# Fitting an antibody to the charged loops of a flavin reductase

A protein surface made mostly of polar loops is an awkward thing to grip. Its charges and exposed backbone are already comfortable in water, and a binder has to compensate for the water it displaces. That is the problem at this site on a flavin reductase from Micromonosporaceae, approached here with an antibody Fv. All structures and binding outcomes below are computed, not measured.

Target sequence: MAIRNSSAVDHAAVRPDWTCSCGDQRWPCPDARMLLLRTTDPCRLSTRAGDWMREAARDLSDVTPAELFERFLSWTRDCG

Starting design: VH: QITLKESGPTLVKPTQTLTLTCTVSGFSLTSYSVHWIRQPPGKALEWLGVIHRADQKIYNAAFMSRLTITKDNSKNQVVLTMNNMDPVDTATYYCARQLLLSSRLDYWGQGTLVTVSS VL: DIQMTQSPSSLSASVGDRVTITCKASQDIYKYLAWYQQKPGKAPKLLIYDASKRATGVPDRFSGSGYGTDFTFTISSLQPEDIATYFCQQTRRHTLTFGQGTKLEIK

Backbone model:
């Protein structure tokens, strides 16, 4: 039996608007956040989320730094 | 100053194709998405579709067989084409700009009433 | 698709009254809800986004609240210029959907 992604729906960022491939308008969508929290080491996730925020800042020119933080980092766990 | 303005025919016969143009000013179509929404007289708003800044198009499934949205970034124009018009398609047609973060429609055109009748 | 249901369909109130309109989503939309005002013969105007944030230039008497599926829009003290139809709209999914509207009249 082949191992496949367990999600019935993919949650990939669609650039440059950063929508979710699942049809949510905002990546990471709530389901993507839960999946990332369950499957990714907190320190790795925080680092990757910082990278995503930097990439998104280039694409989403009318979004404030506070809004980018809320979208990409605020839901991640602290890495001590 | 951000504006959107719908233009095109106000009377269309059944089975004909409707073409409406949304002319935008004060922002670039390479930076923002534009939606088409209609409102039949006395009824709720119906979303028709969107064209995103990178030309990705998403249509309401109920209309996708007869609906096309295109744009010309250099002319600041977004064009709605809807085939096989029917009297039930009589409505005011609006174009509206999507604000990226919240996906909210922050600026709307004045709308144009399109009547479909013999 | 996410269905949006507003209540009431119409409402009559006096100047100075507190007015409350509700909107229910058929699925969880978290905070991703907008409220619009549409005056007769005009295009909708954005009032509230992300359930509770006022758009620029919107008077303080307009407010919104809610999370998940149940949302409330409030005018704290009704003014004569607030005669309009009010719509909610979910902004979670790319297929946008609107409530059927609430027509507000002054007694």
């Amino acid at each position: 039996m082949a191992i496949r992604n367990s999600s019935a729906v993919d949650h990939a960022a669609v650039r440059p608007d950063w929508t979710c491939s699942c049809g949510d308008q905002r990546w990471p969508c709530p389901d993507a956040r839960m999946l990332l929290l369950r499957t990714t080491d907190p320190c790795r996730l925080s680092t990757r989320a910082g990278d995503w925020m930097r990439e998104a800042a280039r694409d989403l020119s009318d979004v404030t730094p506070a809004e980018l933080f809320e979208r990409f980092l605020s839901w991640t766990r602290d890495c001590g | 100053q951000i504006t959107l303005k719908e233009s095109g025919p106000t009377l269309v016969k059944p089975t004909q194709t409707l073409t409406l143009t949304c002319t935008v000013s004060g922002f670039s179509l390479t930076s923002y998405s534009v939606h088409w929404i209609r409102q039949p007289p006395g009824k709720a708003l119906e979303w028709l579709g969107v064209i995103h800044r990178a030309d990705q198009k998403i249509y309401n499934a109920a209309f996708m067989s007869r609906l096309t949205i295109t744009k010309d970034n250099s002319k600041n124009q977004v064009v709605l084409t809807m085939n096989n018009m029917d009297p039930v398609d009589t409505a005011t047609y609006y174009c509206a700009r999507q604000l990226l973060l919240s996906s909210r429609l922050d600026y709307w055109g004045q709308g144009t009433l399109v009547t479909v009748s013999s | 698709d996410i269905q949006m249901t507003q209540s009431p369909s119409s409402l009559s109130a006096s100047v100075g009254d507190r007015v409350t309109i509700t909107c229910k989503a058929s699925q969880d939309i978290y905070k991703y809800l907008a409220w619009y005002q549409q005056k007769p013969g005009k295009a909708p105007k954005l009032l509230i986004y992300d359930a509770s944030k006022r758009a620029t230039g919107v008077p303080d008497r307009f407010s919104g609240s809610g999370y998940g599926t149940d949302f409330t829009f409030t005018i704290s003290s009704l003014q004569p210029e607030d005669i309009a139809t009010y719509f909610c709209q979910q902004t979670r999914r790319h297929t946008l959907t609107f409530g059927q509207g609430t027509k507000l009249e002054i007694k």

Antibody residues carry H: for the heavy chain or L: for the light chain, and target residues have no prefix. Numbering is sequential along each chain, not by an antibody scheme.

In the starting model, CDR-H2 meets P16 and D17, CDR-L3 follows the loop from C22 to R26, and CDR-H3 spans from that loop to L60, D62 and V63. Each variant is made from the best design so far and compared with it.

## H:S102M and L:Y32L

Both original residues contact R26: H:S102 through a backbone hydrogen bond, L:Y32 by resting against it. Together, the edits reduce predicted binding. Leucine keeps its contact, but methionine only grazes R26, and the L:T91 backbone also loses its bond to that arginine. The loss of these bonds may explain the result, though neither edit can be singled out.

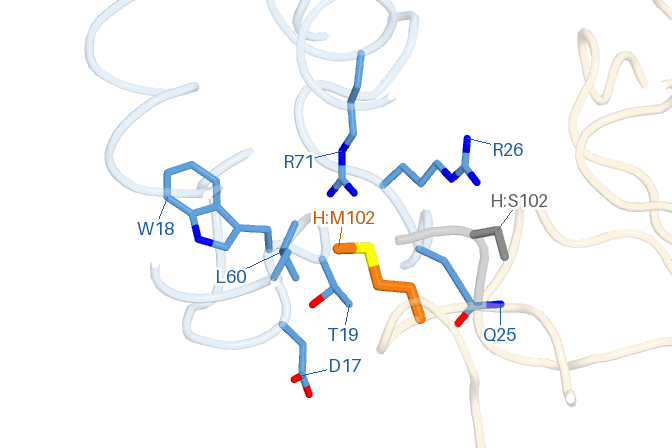
H:S102M near Q25 and R26, with the old binder laid onto the new pose, the old side chain gray, the new one orange and target residues blue. Throughout, dashed lines are the polar contacts of just the one model drawn; the description keeps to bonds found in a majority of the models.

## H:S33D

H:S33, in CDR-H1, is only just in contact with D17. With aspartate here, the variant is inferior by the score. Negative charges now sit close together, and their repulsion probably outweighs a new hydrogen bond from H:H52 to D17. H:S103 also stops resting on Q25.

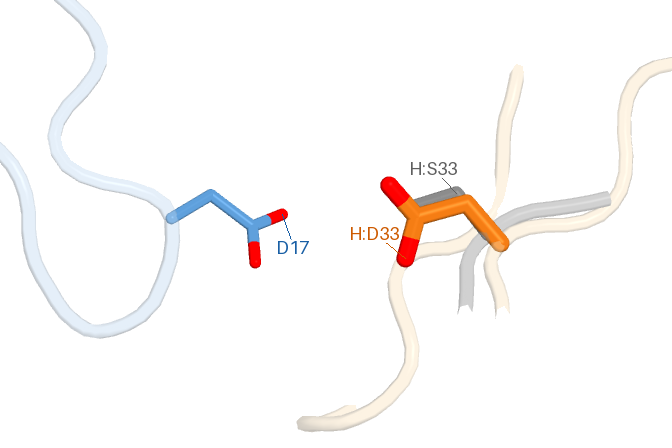
H:S33D beside the target's D17.

## L:Y32D

Aspartate replaces the tyrosine that lies against R26. The edit is predicted to weaken binding greatly. An acid near an arginine sounds attractive, but the model finds no reliable arrangement of the complex, so contacts cannot explain the result.

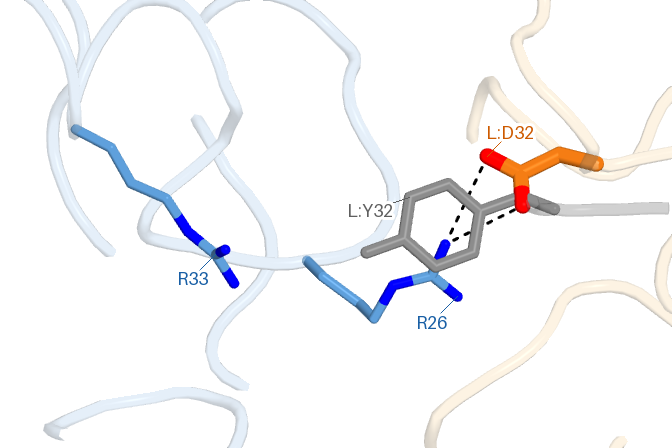
L:Y32D with the target's R26 and R33.

## L:R92T

L:R92 leans on D24, forms a salt bridge with it and shares a backbone-to-backbone hydrogen bond with Q25. Predicted binding is sharply reduced with threonine. The pose is too uncertain to read, although a short, neutral side chain could not keep the salt bridge, which is a plausible cause.

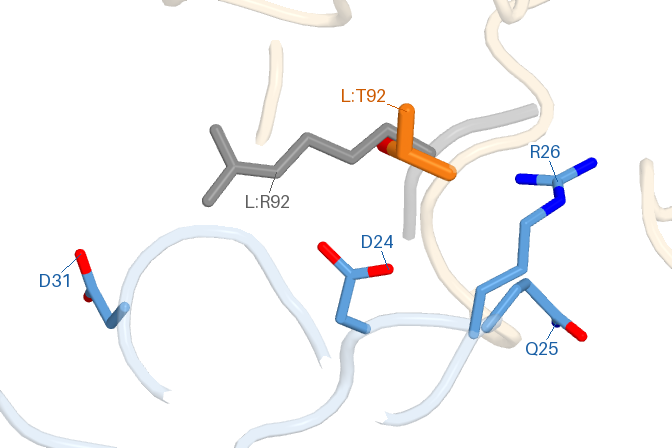
L:R92T with D24, Q25 and R26.

## L:Y32E

Glutamate, which reaches one carbon farther than aspartate, takes the tyrosine's place beside R26. This variant is far inferior by the score. There is again no trustworthy pose, but the result suggests that even a longer acid cannot stand in for the ring.

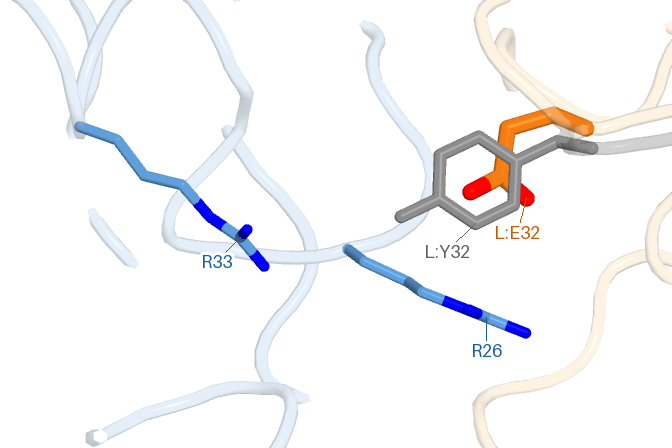
L:Y32E with the target's R26 and R33.

## H:R53K

H:R53 lies against P16 and D17, forms a salt bridge with D17 and hydrogen-bonds to the backbones of P16 and D59. With lysine, the modelled interface deteriorates. The packing and the D59 bond survive, while the salt bridge and the P16 bond disappear. Positive charge alone seems insufficient: arginine's branched, flat tip can serve more partners at once.

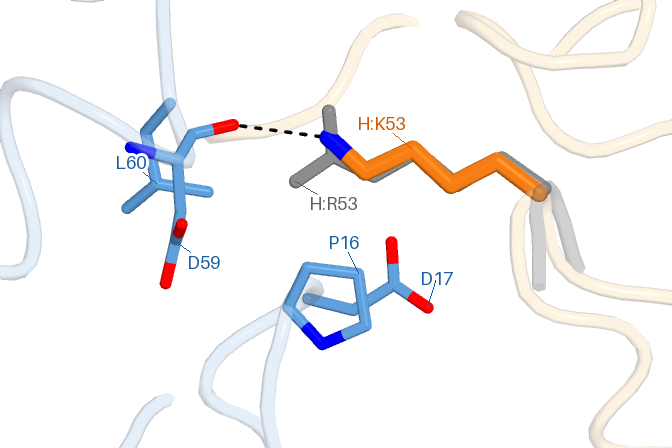
H:R53K among P16, D17 and D59.

## H:L100I

H:L100 nestles against L60 and D62, and isoleucine moves its branch point nearer the backbone. Predicted binding is essentially unchanged. Isoleucine merely brushes D17, L60 and D62, so snug packing here may matter little. Leucine stays.

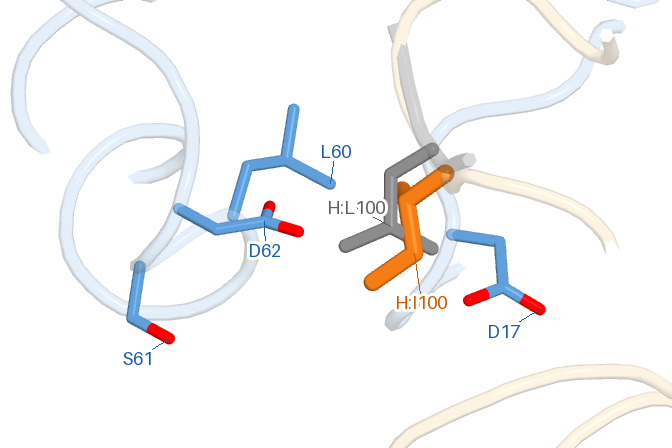
H:L100I near D17, L60 and D62.

## H:L101S

H:L101 touches V63 and E67, and its backbone hydrogen-bonds to R26. Serine is predicted to strengthen binding. It keeps the R26 bond and settles against L60 and V63, although L:R93 loses a backbone bond to Q25. A small side chain may let the loop fit more comfortably. This edit is the first carried forward.

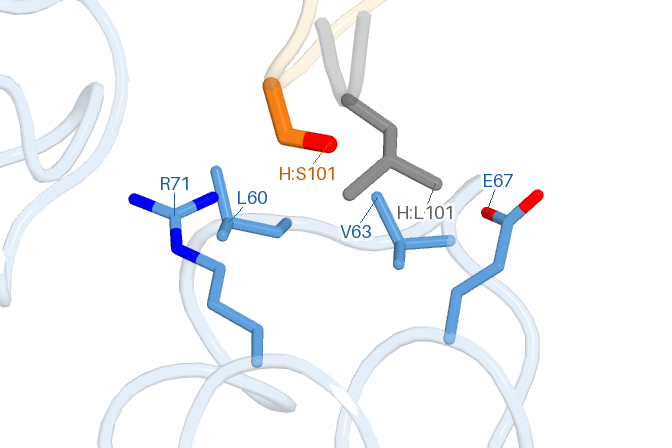
H:L101S with L60, V63 and E67.

## H:H52F and H:S103R

H:H52 makes only glancing contact with D17, while H:S103 touches Q25 and hydrogen-bonds to it. The modelled interface improves, and both edits are kept.

Phenylalanine sits against D17. Arginine stretches along Q25 and R26 and bonds to the backbones of D17 and Q25, despite approaching the positive R71. Further hydrogen bonds link H:Q98 to Q25, the H:S101 backbone to D62 and the H:S102 backbone to R26. Better filling of the interface may support this network, but the credit belongs to the pair.

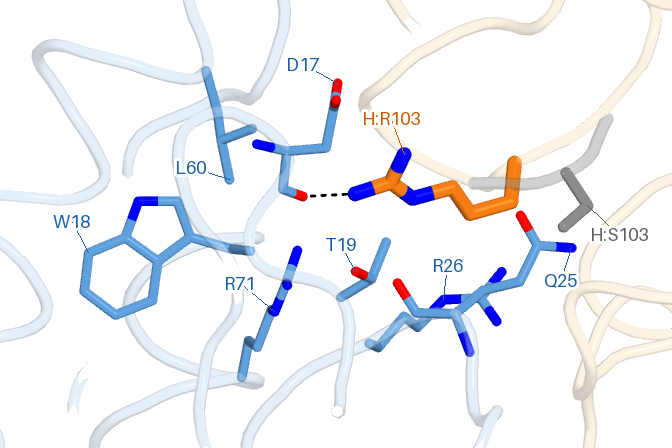
H:S103R with D17, Q25, R26 and R71.

## H:Q98F and H:R103S

H:Q98 hydrogen-bonds to Q25. H:R103, which returns to serine, contacts D17, Q25 and R26. The combination is inferior by the score. Both replacements touch Q25 without bonding to it, and backbone bonds vanish between H:S101 and D62, and from L:T91 to Q25 and R26. The thinner polar network is a likely cause, with each edit's share unknown.

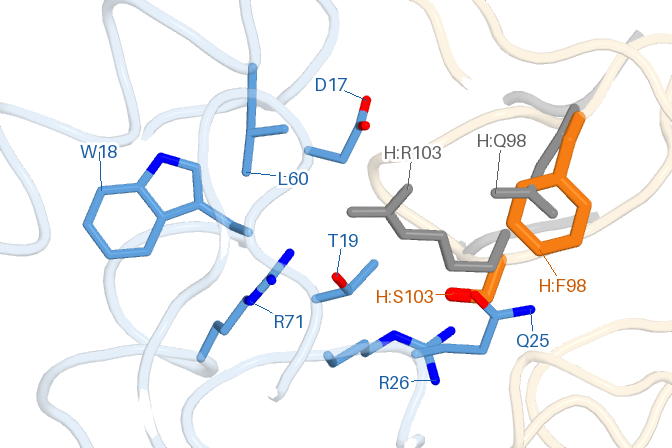
H:Q98F and H:R103S near D17, Q25 and R26.

## H:S101H

H:S101 now rests on V63 and bonds to D62 through its backbone. Histidine greatly reduces predicted binding. It gains a hydrogen bond to E67, but its backbone switches to R26, and the flanking H:L100 and H:S102 lose their backbone bonds. H:R103 pairs with D24 while nearing the positive charge of R26. Since serine also outscores leucine, bulk at this position probably disturbs the loop's fit.

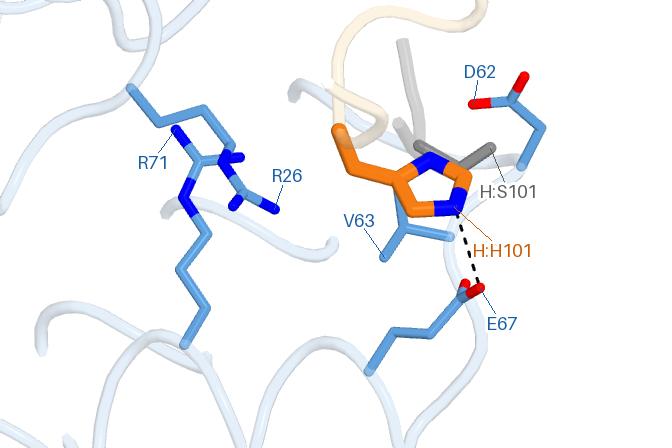
H:S101H among R26, D62, V63 and E67.

## L:R92G

Glycine removes the side chain that pairs with D24, at a position whose backbone bonds to Q25. The modelled interface deteriorates severely. Glycine hardly reaches D24 or R26, and the antibody shifts: CDR-H2 gains contacts with T19 as CDR-H3 loses some with Q25 and R26. Together with the threonine result, this suggests that L:R92 anchors the pose.

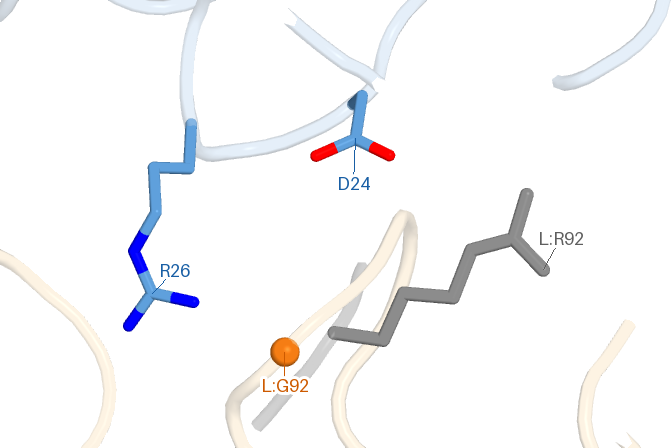
L:R92G with D24 and R26.

## H:Q56R

H:Q56 just skims V14. With arginine, the variant is superior by the score and becomes the best design so far. The longer side chain lies against V14 and hydrogen-bonds to T19, which H:F52 now touches too. No salt bridge appears, so the benefit may come from reach more than charge.

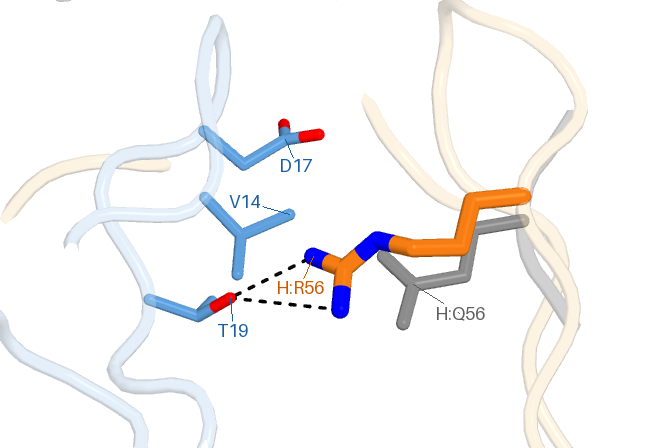
H:Q56R with V14, D17 and T19.

## H:R53P and L:R93H

H:R53 engages P16, D17 and D59. L:R93 forms a salt bridge with D24, touches G23 and hydrogen-bonds with C22 and Q25. Replacing both is predicted to weaken binding. Proline retains only a faint contact with D17, while histidine keeps G23 and Q25 but releases C22 and D24. CDR-H3 also loses its backbone bonds to D62. New links from H:R103 to D24 and L:Y30 to D31 apparently cannot cover the combined cost.

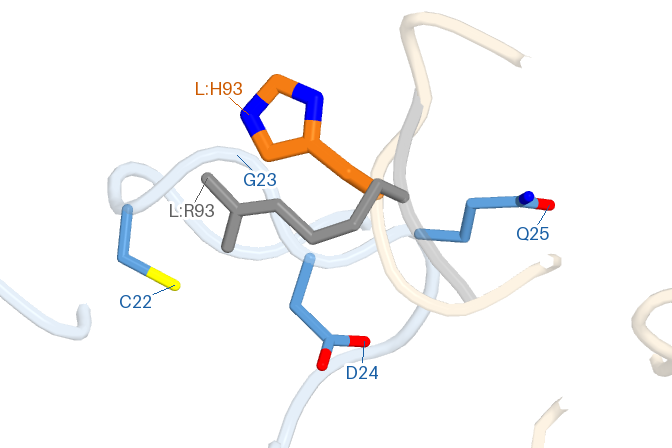
L:R93H beside C22, G23, D24 and Q25.

## L:Y32D on the updated design

L:Y32 still lies against R26, and aspartate now replaces it alongside the accepted heavy-chain edits. Predicted binding is steeply reduced. This time the model shows a salt bridge to R26, but H:S102 and L:T91 lose their backbone bonds to that residue, as H:S101 does to D62. The tyrosine ring may hold R26 in place for other partners, which would also fit the leucine and glutamate variants.

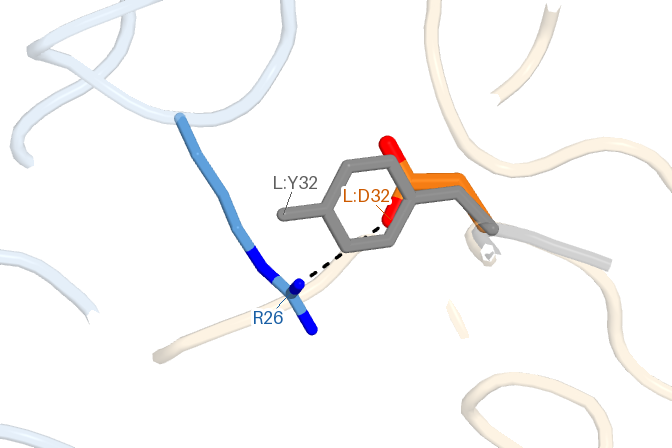
L:Y32D beside the target's R26.

## H:R103Q and L:R92L

At this stage H:R103 runs along Q25 and R26, while L:R92 holds D24 and the Q25 backbone. The variant is far inferior by the score. Glutamine touches only R26, and leucine only Q25. L:R93 and L:H94 gain contacts, but H:R56, H:Q98 and H:S101 lose some. Losing the L:R92 salt bridge fits the earlier pattern, though H:R103Q may contribute.

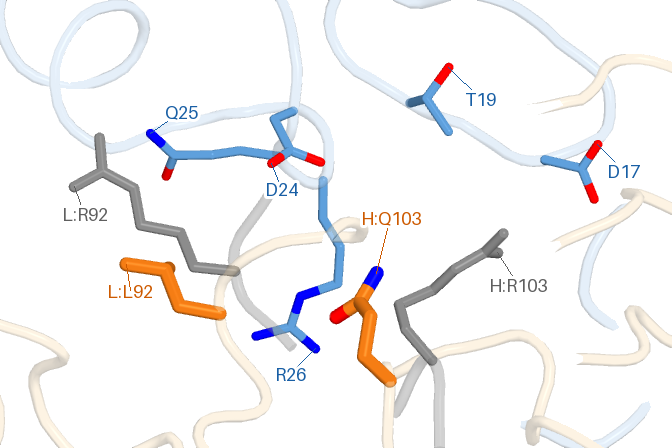
L:R92L and H:R103Q near D24, Q25 and R26.

## H:R53I and L:T91S

H:R53 pairs with D17 and bonds to the P16 and D59 backbones. L:T91 bonds to Q25 through its backbone and to R26 through both backbone and side chain. With these edits, the modelled interface deteriorates sharply.

Isoleucine touches P16 and makes a backbone bond to D17, serine keeps only the Q25 bond, and CDR-H3 loses its bonds to D62. New salt bridges from H:R56 to D17 and H:R103 to D24 seem unable to compensate. Either edit, or both, could be responsible.

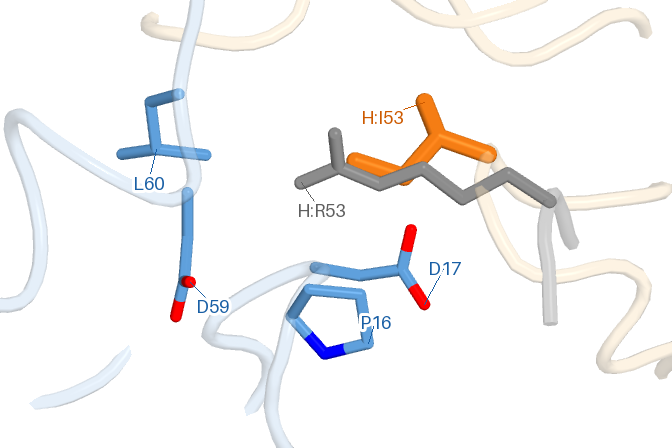
H:R53I among P16, D17 and D59.

## The resulting design

The best design overall carries H:H52F, H:Q56R, H:L101S and H:S103R, with the light chain unchanged. Its predicted binding is greatly improved over the start, and its interface is modelled with confidence.

Final design: VH: QITLKESGPTLVKPTQTLTLTCTVSGFSLTSYSVHWIRQPPGKALEWLGVIFRADRKIYNAAFMSRLTITKDNSKNQVVLTMNNMDPVDTATYYCARQLLSSRRLDYWGQGTLVTVSS VL: DIQMTQSPSSLSASVGDRVTITCKASQDIYKYLAWYQQKPGKAPKLLIYDASKRATGVPDRFSGSGYGTDFTFTISSLQPEDIATYFCQQTRRHTLTFGQGTKLEIK

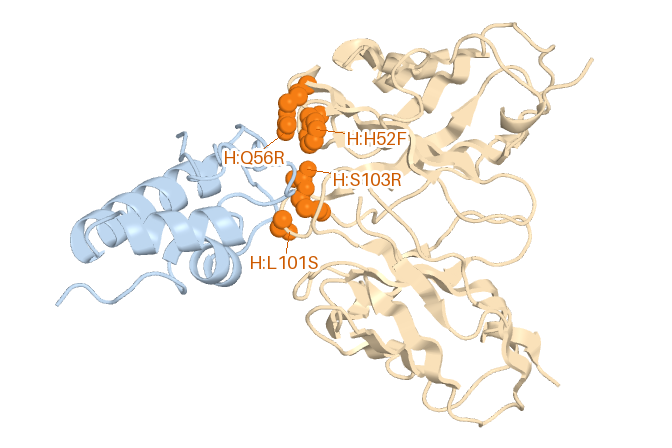
The whole final complex, with the target pale blue, the antibody pale orange and side chains that differ from the start as orange spheres.

## What this target wants from a binder

The predictions favor arginine facing the target's acidic loop residues: H:R53 at D17, and L:R92 and L:R93 at D24. Even lysine falls short at H:R53, while the evidence for L:R93 rests on a paired edit. Around R26, they favor the aromatic L:Y32, accompanied by hydrogen bonds from L:T91 and H:S102 and a salt bridge from L:D50.

Side-chain size matters too. The models prefer the small H:S101 beside V63, the long H:R56 reaching V14 and T19, and H:F52 with H:R103 as a pair. H:L100 tolerates isoleucine.

They disfavor an acid next to D17, an acid in place of L:Y32, bulk at H:S101 and removal of the anchoring arginines. In these models, a new salt bridge or side-chain hydrogen bond is usually a poor trade when the surrounding backbone bonds to R26 and D62 are lost.